Mutating an antibody Fv against a Sellimonas PqqD family protein

The starting design is an antibody Fv set against a PqqD family protein from Sellimonas, or possibly one domain of it. Every structure and outcome here is a model's prediction, plausible but untested by experiment.

Target: MKIRENLMLCRLGEEFVIVFADKKGDSPRDPIVLNQMESVFWKMFRKGMTPDAIRRQIQEEYDVEPDVLEADWEEFLEKLRANKMLDEIDS

Starting design: VH: EVKLEESGGGLVQPGGSLKLSCAASGFTSDYFRMSWVRQTPDKRLELVAATKNNGKENYYPDSVKGRFTISRDRAKNTLYLQMSSLKSEDTAMYYCTRNELYETEMRFYWGQGTLVTVSA VL: DIVMTQSQKFMSTSVGDRVTVTCKASQNVEDRVAWYQQKPGQSPKGLIYSASERQSGVPDRFIGSGSGTDFTLTISNVQSGDLAEYFCQQRYNGPYTFGAGTKLELK

Here is the predicted structure of the unmutated complex.
């Protein structure tokens, strides 16, 4: 599972916005805004880190409660799924 | 704006005990780590305690393991360092530190420090 | 423990110069190196995280670089306010160890 390649994360002031990089078939929609933690998840996931590796790295750097991190991660994934931003099929 | 204020430092005899406190406020992130870092008179910096796994697996270097205990009172937003069996080598400025994930930036916060002097 | 070596304890420079402070890790720490500045009588302050990322408010003349084992902090157009001690720290694996510091002085 990975983020679709036609997507970019752009910083606009204090916000992080996902934009579509190609024009094929996509119409303009309301921008998808990521919060601070979601933008970190995006960057690590975009680098090709597995979900387990992302969680381990964050737990090494920060004293985050495991349940909080897991809930934040699942919420992030669901946000990407709901907006068709995940590539979940092996090709 | 994160604010850290240490207290509880002072003069203590070898073998003595001391408890440091760090009052913390102004947090902007659920993703952070609290630590104690000391600076010895020769200006060397050493992390002497850090919270890990929500306080269940706190870290200590060998130099203080078994003698120092970090703890956190979440209701009071206060970090503690219980020090026992103090040695002259423990003489240092003790800083409370917090690293925080704010947006995509790691931010480091340091208090003003509290001086611990271990001398006969 | 991962040892962070700053081979120069002192470096002499002049206002307007370019100076490079080095830091070497005893093993691969990826890009997980931070740099701190400490002026006399003050607490350390964060400058750089993840080897090359400046914290907000840090001037562009502070440039972090490196990955793996070899890291540098370059200060271009040195100003009198940059005369301080600089510490590197690895944040790859606990304990998060510091270099011994490099003090930047006027010639």
């Amino acid at each position: 599972m990975k983020i679709r390649e036609n997507l970019m994360l752009c910083r606009l002031g204090e916000e992080f916005v996902i934009v579509f990089a190609d024009k094929k078939g996509d119409s303009p929609r309301d921008p998808i805004v990521l919060n601070q933690m979601e933008s970190v998840f995006w960057k690590m996931f975009r680098k090709g880190m597995t979900p387990d590796a992302i969680r381990r790295q964050i737990q090494e750097e920060y004293d985050v409660e495991p349940d909080v991190l897991e809930a934040d991660w699942e919420e992030f994934l669901e946000k990407l799924r709901a907006n068709k931003m995940l590539d979940e099929i092996d090709s | 704006e994160v604010k850290l204020e240490e207290s509880g430092g002072g003069l203590v005899q070898p073998g003595g005990s001391l408890k440091l406190s760090c009052a913390a406020s102004g947090f902007t992130s659920d993703y952070f780590r609290m630590s104690w870092v000391r600076q010895t008179p020769d200006k060397r910096l050493e992390l002497v305690a850090a919270t890990k796994n929500n306080g269940k697996e706190n870290y200590y270097p060998d130099s203080v393991k078994g003698r120092f205990t970090i703890s956190r009172d979440r209701a009071k937003n206060t970090l503690y360092l219980q020090m026992s069996s103090l040695k002259s080598e423990d003489t240092a400025m003790y800083y409370c530190t917090r690293n925080e994930l704010y947006e995509t930036e790691m931010r480091f916060y340091w208090g003003q420090g509290t001086l611990v002097t271990v001398s006969a | 423990d991962i040892v962070m070596t700053q081979s120069q304890k002192f470096m002499s420079t002049s206002v307007g110069d370019r100076v490079t402070v080095t830091c070497k890790a005893s093993q691969n720490v990826e890009d997980r190196v931070a740099w701190y500045q400490q002026k006399p009588g003050q607490s350390p302050k964060g400058l750089i995280y993840s080897a090359s990322e400046r914290q907000s408010g840090v001037p562009d003349r502070f440039i972090g670089s490196g990955s793996g084992t070899d890291f540098t902090l370059t200060i271009s157009n040195v100003q009198s306010g940059d005369l301080a001690e600089y510490f590197c720290q690895q944040r790859y694996n606990g304990p998060y160890t510091f270099g011994a510091g490099t003090k930047l002085e006027l010639k």

Numbering runs sequentially along each chain. Antibody residues are labelled heavy-chain or light-chain, and all others are the target's.

The heavy chain grips the target's Tyr62–Glu65 loop and nearby helices. Heavy-chain Tyr31 lies against Met37, Ile58, Tyr62, Val64 and Leu69 and hydrogen-bonds to Asp72, while heavy-chain Leu101 rests on Met37, Val40 and Tyr62. Around them, polar groups from both chains meet the acidic Glu60, Glu61, Asp63 and Glu65. Each mutant is made from, and compared with, the best design so far, called the reference.

1. With tyrosine in place of heavy-chain Lys52 (CDR-H2) and arginine in place of heavy-chain Met106 (CDR-H3), the mutant ranks level with the reference. The tyrosine, like the lysine, only grazes Glu60 and Asp63. The arginine leans on Gln36, whereas methionine skimmed Glu61 and Tyr62. Heavy-chain Arg33 gains a salt bridge to Asp63, but heavy-chain Asn54 loses its backbone hydrogen bond there, so the changes may cancel. The starting design remains the reference.

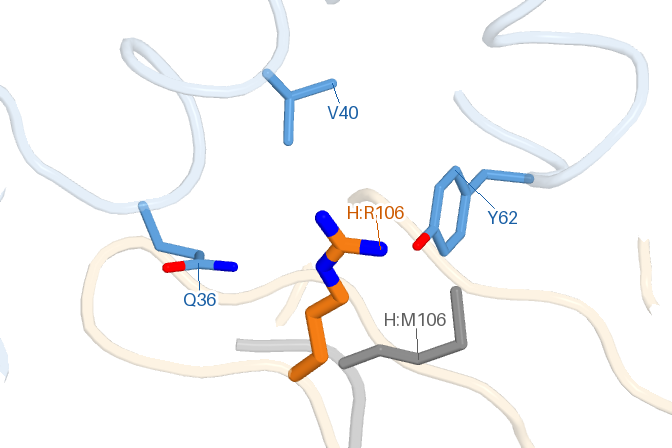
Arginine (orange) in place of heavy-chain Met106 (gray, overlaid on the new pose), with target Gln36, Val40 and Tyr62 (blue). The close-ups each come from a single predicted structure, whose polar contacts are dashed; the text follows the consensus of the predictions, so the two can differ.

2. Asparagine in place of heavy-chain Asp30 (CDR-H1) and leucine in place of heavy-chain Asn53 (CDR-H2) give a mutant that ranks lower. The model cannot place it reliably. Asp30 only brushed Val64, while Asn53 made a backbone hydrogen bond to Asp63. Leucine may suit that polar spot poorly, though either mutation could be responsible.

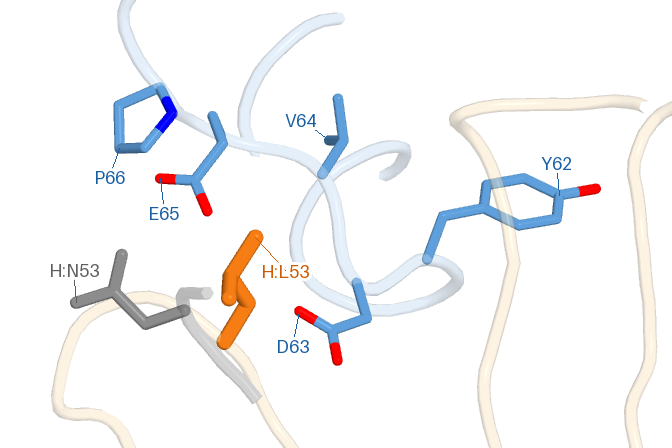
Leucine in place of heavy-chain Asn53, with the target's Tyr62 through Pro66.

3. This mutant has tyrosine in place of heavy-chain Phe32, arginine in place of heavy-chain Met106, lysine in place of heavy-chain Arg107 and phenylalanine in place of light-chain Tyr96, and it ranks higher. Heavy-chain Arg106 now touches Gln36, forms a salt bridge with Glu61 and hydrogen-bonds to Tyr62, chemistry that suits a long cationic side chain beside an acidic patch. Heavy-chain Tyr32 keeps the backbone bond to Asp63, and position 107 still has no lasting contact. Light-chain Phe96, lacking a hydroxyl, gives up the hydrogen bonds to Glu60, but heavy-chain Lys52 now pairs with that glutamate, and heavy-chain Arg33 with Asp63. The arginine at 106 brought no net gain in mutant 1, so credit stays with the set, which becomes the new reference.

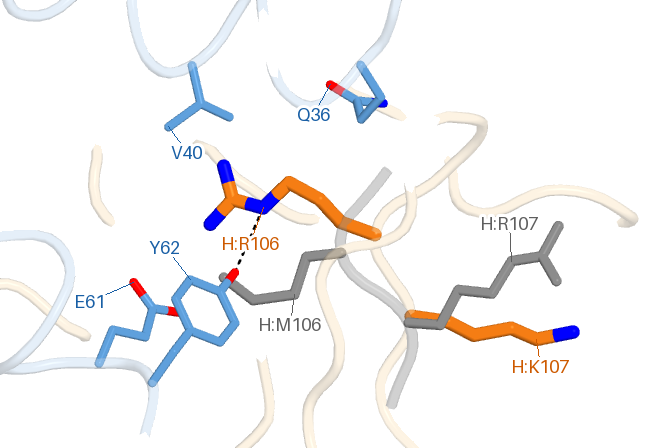
Arginine and lysine in place of heavy-chain Met106 and Arg107, old binder overlaid, with target Gln36, Val40, Glu61 and Tyr62.

4. With leucine in place of heavy-chain Tyr31 and tryptophan in place of heavy-chain Tyr102, the design ranks far worse. No dependable binding arrangement emerges. Tyr102 only skirted Gln36 and Met37, but Tyr31 covered a hydrophobic patch and bonded to Asp72. Leucine is shorter and has no hydroxyl, making it the likelier cause, although the bulky tryptophan may contribute.

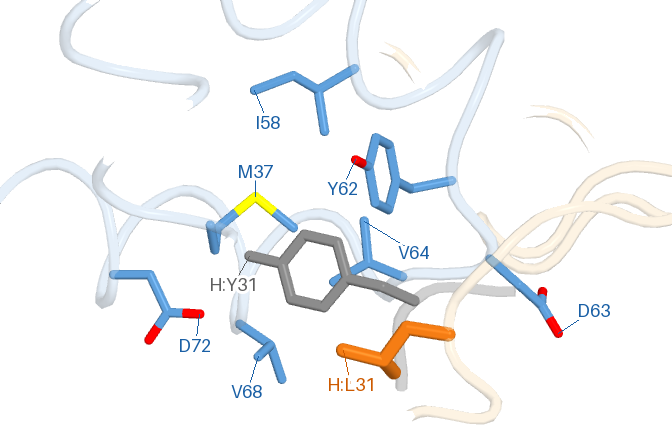
Leucine in place of heavy-chain Tyr31, with target Met37, Ile58, Tyr62, Val64 and Asp72.

5. Here the heavy chain takes asparagine in place of Tyr32, isoleucine in place of Glu103, phenylalanine in place of Arg106 and arginine in place of Lys107, and the mutant ranks lower. Positions 32 and 103 keep their backbone bonds to Asp63 and Gln36, and 107 stays out of steady contact. The phenylalanine rests on Tyr62 but cannot reproduce arginine's salt bridge or hydrogen bond. Heavy-chain Arg33 also loses its salt bridge to Asp63. These polar losses plausibly outweigh small gains elsewhere.

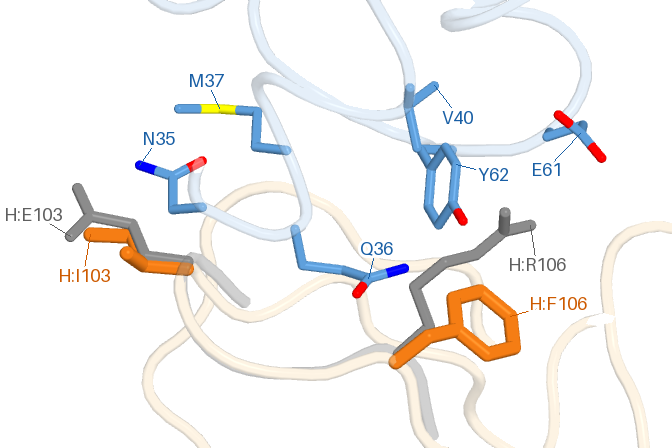
Isoleucine and phenylalanine in place of heavy-chain Glu103 and Arg106, with target Asn35, Gln36, Glu61 and Tyr62.

6. The next mutant carries histidine in place of heavy-chain Tyr32, serine in place of heavy-chain Arg106, isoleucine in place of light-chain Arg32 and glutamate in place of light-chain Arg54. It ranks worse. The histidine preserves the backbone bond to Asp63, but the short serine only brushes Gln36, leaving Glu61 and Tyr62 behind. The isoleucine loosens the contact with Gln57, and light-chain position 54 stays marginal beside Arg11. Removing so much positive charge probably suits this largely acidic site poorly.

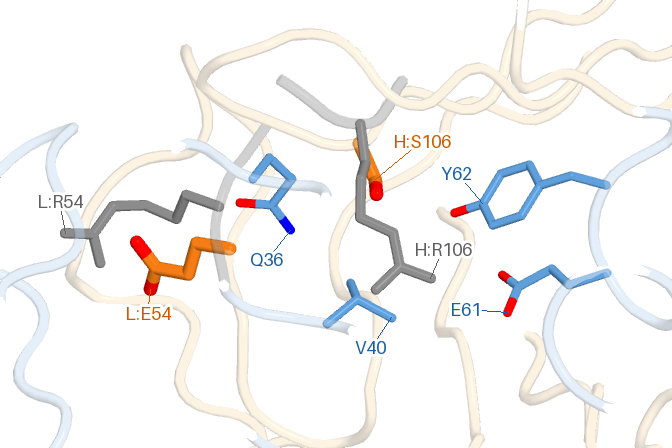
Serine in place of heavy-chain Arg106 and glutamate in place of light-chain Arg54, with target Gln36, Glu61 and Tyr62.

7. In CDR-L2, tyrosine in place of light-chain Glu53 and serine in place of light-chain Arg54 leave the design ranking lower. Glu53 formed salt bridges with Arg11 and Lys43, which the neutral tyrosine merely grazes. The serine loses what was only a faint contact with Arg11, and the bridge from heavy-chain Arg33 to Asp63 also goes. This edge of the site is basic, so losing the carboxylate is the likeliest explanation.

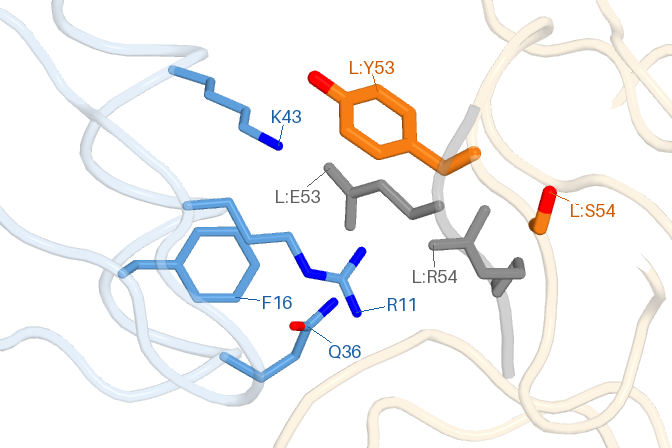
Tyrosine and serine in place of light-chain Glu53 and Arg54, with target Arg11, Phe16, Gln36 and Lys43.

8. With histidine in place of heavy-chain Tyr32, arginine in place of heavy-chain Asn53, proline in place of heavy-chain Arg106 and glycine in place of light-chain Glu30, the mutant ranks below the reference. Heavy-chain positions 32 and 53 retain their backbone bonds to Asp63. The proline still touches Gln36 but offers nothing to Glu61 or Tyr62. The glycine drops a salt bridge to Lys47, which light-chain Asp31 takes over. As in mutants 5 and 6, a decline accompanies the loss of heavy-chain Arg106, though each also changes heavy-chain Tyr32.

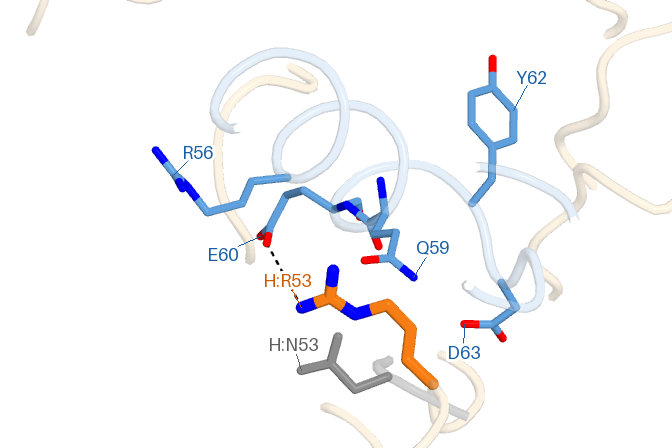
Arginine in place of heavy-chain Asn53, with target Arg56, Gln59, Glu60, Tyr62 and Asp63.

9. Arginine in place of heavy-chain Tyr31, together with methionine in place of light-chain Arg91 (CDR-L3), ranks far lower. The model finds no convincing placement. The first mutation brings a charge to the mostly hydrophobic patch that the ring covered, and the second removes a salt bridge with Glu61. Either could account for the drop.

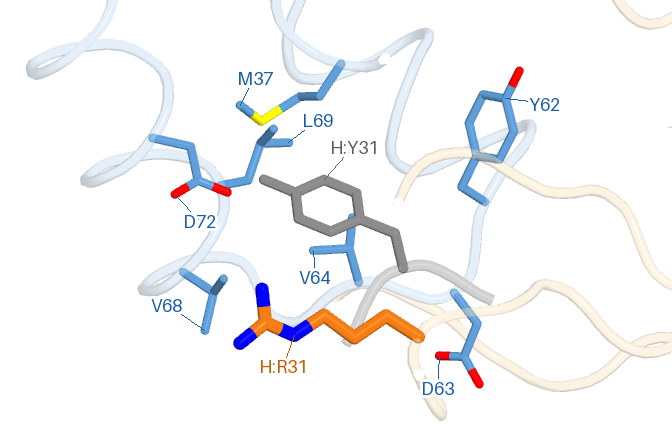
Arginine in place of heavy-chain Tyr31, with target Met37, Tyr62, Val64, Leu69 and Asp72.

10. With tyrosine in place of heavy-chain Lys52 and asparagine in place of heavy-chain Tyr102, the mutant ranks far higher. The new tyrosine trades a salt bridge with Glu60 for glancing contact with Glu60 and Asp63, and the asparagine, like its predecessor, hardly meets Gln36 and Met37. Neither explains the gain directly. Nearby, heavy-chain Asn99 gains a hydrogen bond to Glu61 and heavy-chain Leu101 settles against Val40, while light-chain Glu53 loses its bridge to Arg11. A smaller residue at 102 may let CDR-H3 seat better, but neither mutation is tested alone. Both carry forward into the new reference.

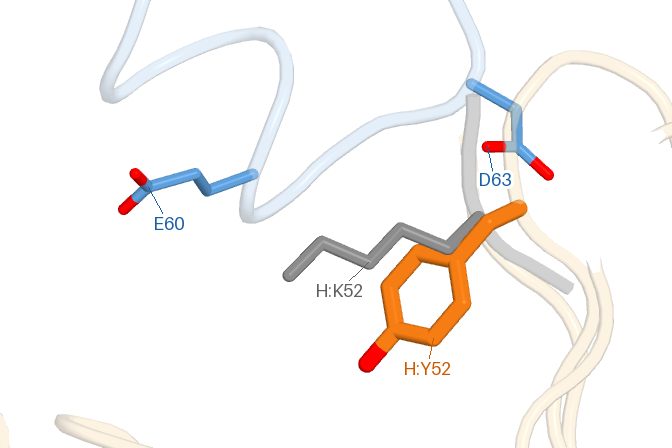
Tyrosine in place of heavy-chain Lys52, with target Glu60 and Asp63.

11. This mutant combines tyrosine in place of heavy-chain Glu100, valine in place of heavy-chain Leu101, asparagine in place of light-chain Tyr49 and tyrosine in place of light-chain Arg54, and ranks much worse. Leucine lay against Gln36, Met37, Val40 and Tyr62, and the shorter valine holds none of them. The tyrosine at heavy-chain 100 stays peripheral, and both light-chain positions lose contact, including a backbone bond from 54 to Arg11. The Fv shifts, breaking hydrogen bonds from heavy-chain Asn54 to Glu65 and heavy-chain Asn99 to Glu61. Losing the leucine anchor is a plausible trigger.

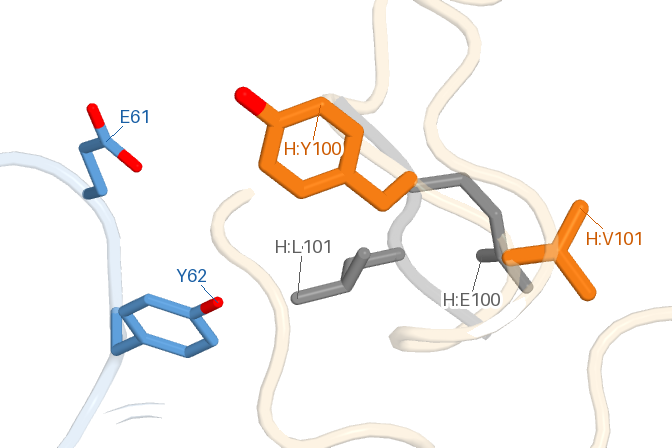
Valine and tyrosine in place of heavy-chain Leu101 and Glu100, old binder overlaid, with target Glu61 and Tyr62.

12. Given arginine in place of heavy-chain Tyr32, serine in place of heavy-chain Glu103, isoleucine in place of heavy-chain Glu105 and methionine in place of light-chain Asp31, the design ranks far lower. Its position on the target is uncertain. Heavy-chain Tyr32 and Glu103 made backbone bonds to Asp63 and Gln36, heavy-chain Glu105 only skimmed Gln36, and light-chain Asp31 paired with Lys47. Methionine cannot form that salt bridge, but the contacts do not single out a cause.

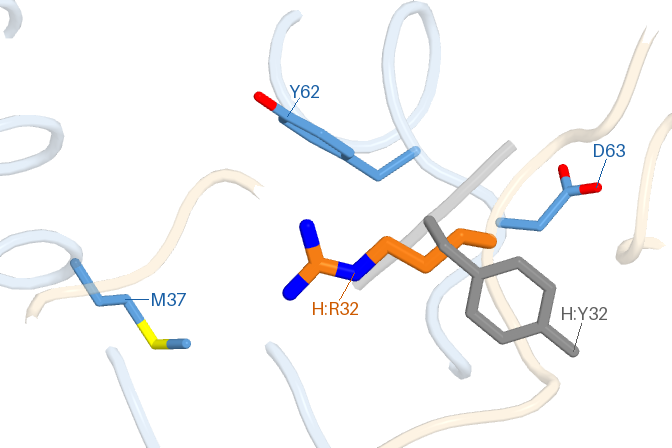
Arginine in place of heavy-chain Tyr32, overlaid on the reference pose, with target Met37, Tyr62 and Asp63.

13. Valine in place of heavy-chain Tyr32 and tryptophan in place of heavy-chain Leu101 produce a mutant that ranks much worse. No trustworthy complex is predicted. Tryptophan may be too large for leucine's seat among Met37, Val40 and Tyr62, and the branched valine could disturb the backbone that meets Asp63.

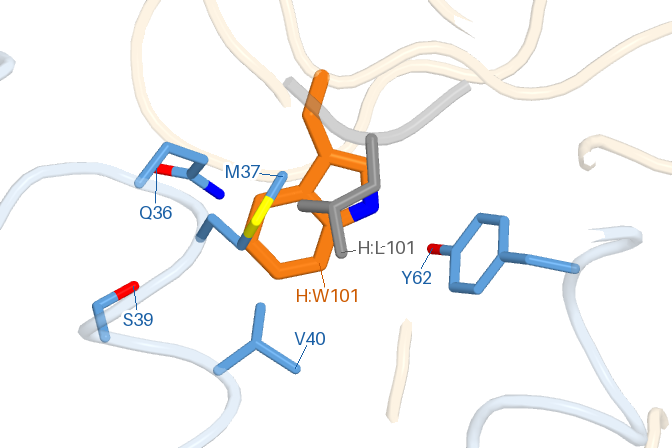
Tryptophan in place of heavy-chain Leu101, overlaid on the reference pose, with target Gln36, Met37, Val40 and Tyr62.

14. With methionine in place of heavy-chain Tyr31 and glutamate in place of light-chain Asp31, the design ranks far below the reference. The model cannot settle on a placement. Glutamate keeps the charge that paired with Lys47, so suspicion falls on methionine, which is hydrophobic but lacks both the flat ring and the hydroxyl for Asp72.

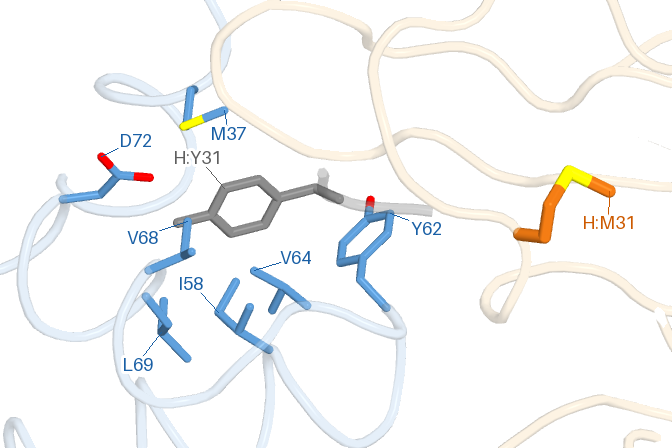
Methionine in place of heavy-chain Tyr31, overlaid on the reference pose, with target Met37, Ile58, Tyr62, Leu69 and Asp72.

15. The heavy chain receives phenylalanine in place of Tyr31, asparagine in place of Tyr52, lysine in place of Leu101 and serine in place of Phe108, and the mutant ranks far worse. Its placement is unreliable. Phenylalanine keeps the ring but cannot hydrogen-bond to Asp72, and lysine brings a charge to leucine's nonpolar seat. Positions 52 and 108 made only fleeting contacts. With both anchors altered, the hydroxyl's own worth remains unknown.

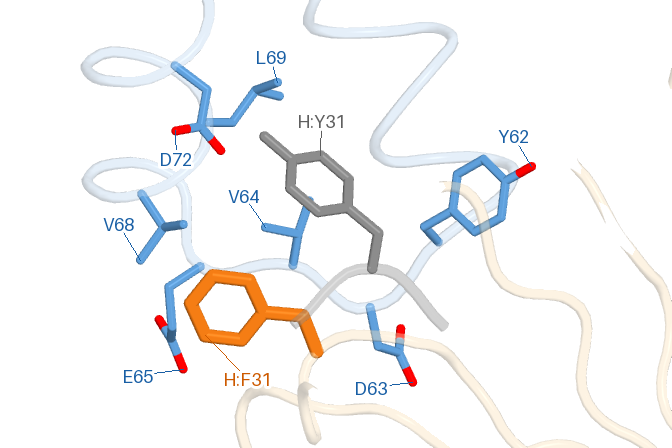
Phenylalanine in place of heavy-chain Tyr31, overlaid on the reference pose, with target Tyr62, Val64, Leu69 and Asp72.

The best design is mutant 10, which ranks far higher than the start and has a confidently predicted interface. It carries heavy-chain Tyr32, Tyr52, Asn102, Arg106 and Lys107, and light-chain Phe96.

Final design: VH: EVKLEESGGGLVQPGGSLKLSCAASGFTSDYYRMSWVRQTPDKRLELVAATYNNGKENYYPDSVKGRFTISRDRAKNTLYLQMSSLKSEDTAMYYCTRNELNETERKFYWGQGTLVTVSA VL: DIVMTQSQKFMSTSVGDRVTVTCKASQNVEDRVAWYQQKPGQSPKGLIYSASERQSGVPDRFIGSGSGTDFTLTISNVQSGDLAEYFCQQRYNGPFTFGAGTKLELK

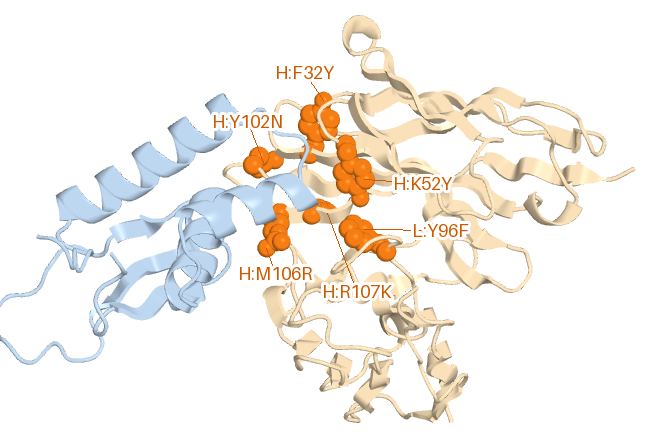
The whole final complex, with the target pale blue, the Fv pale orange and side chains that differ from the start as orange spheres.

For this target, the predictions favor two hydrophobic anchors beside Met37 and Tyr62. One is tyrosine at heavy-chain 31, with its ring against Ile58, Val64 and Leu69 and its hydroxyl at Asp72. The other is leucine at heavy-chain 101, reaching Val40. Every mutant that alters either ranks far lower, though always with other mutations present.

Around the anchors, the predictions favor polar partners matched to the local charge. Light-chain Arg32 and Arg91 and heavy-chain Asn99 serve the acidic Glu60–Glu61 patch, heavy-chain Arg33 bonds to the adjoining target backbone, and heavy-chain Asn54 meets Glu65. Heavy-chain Arg106 spans Gln36, Val40 and Tyr62, although its Glu61 salt bridge is absent from the final model. The basic Lys47 and Lys43 take the acidic light-chain Asp31 and Glu53. Heavy-chain positions 32, 53 and 103 hydrogen-bond through their backbones, but that does not make their side chains free to vary. At the periphery, heavy-chain Tyr52 and Asn102 are favored as a pair. The changes to avoid are resizing or charging the anchors and stripping the charges that complement the target's rim.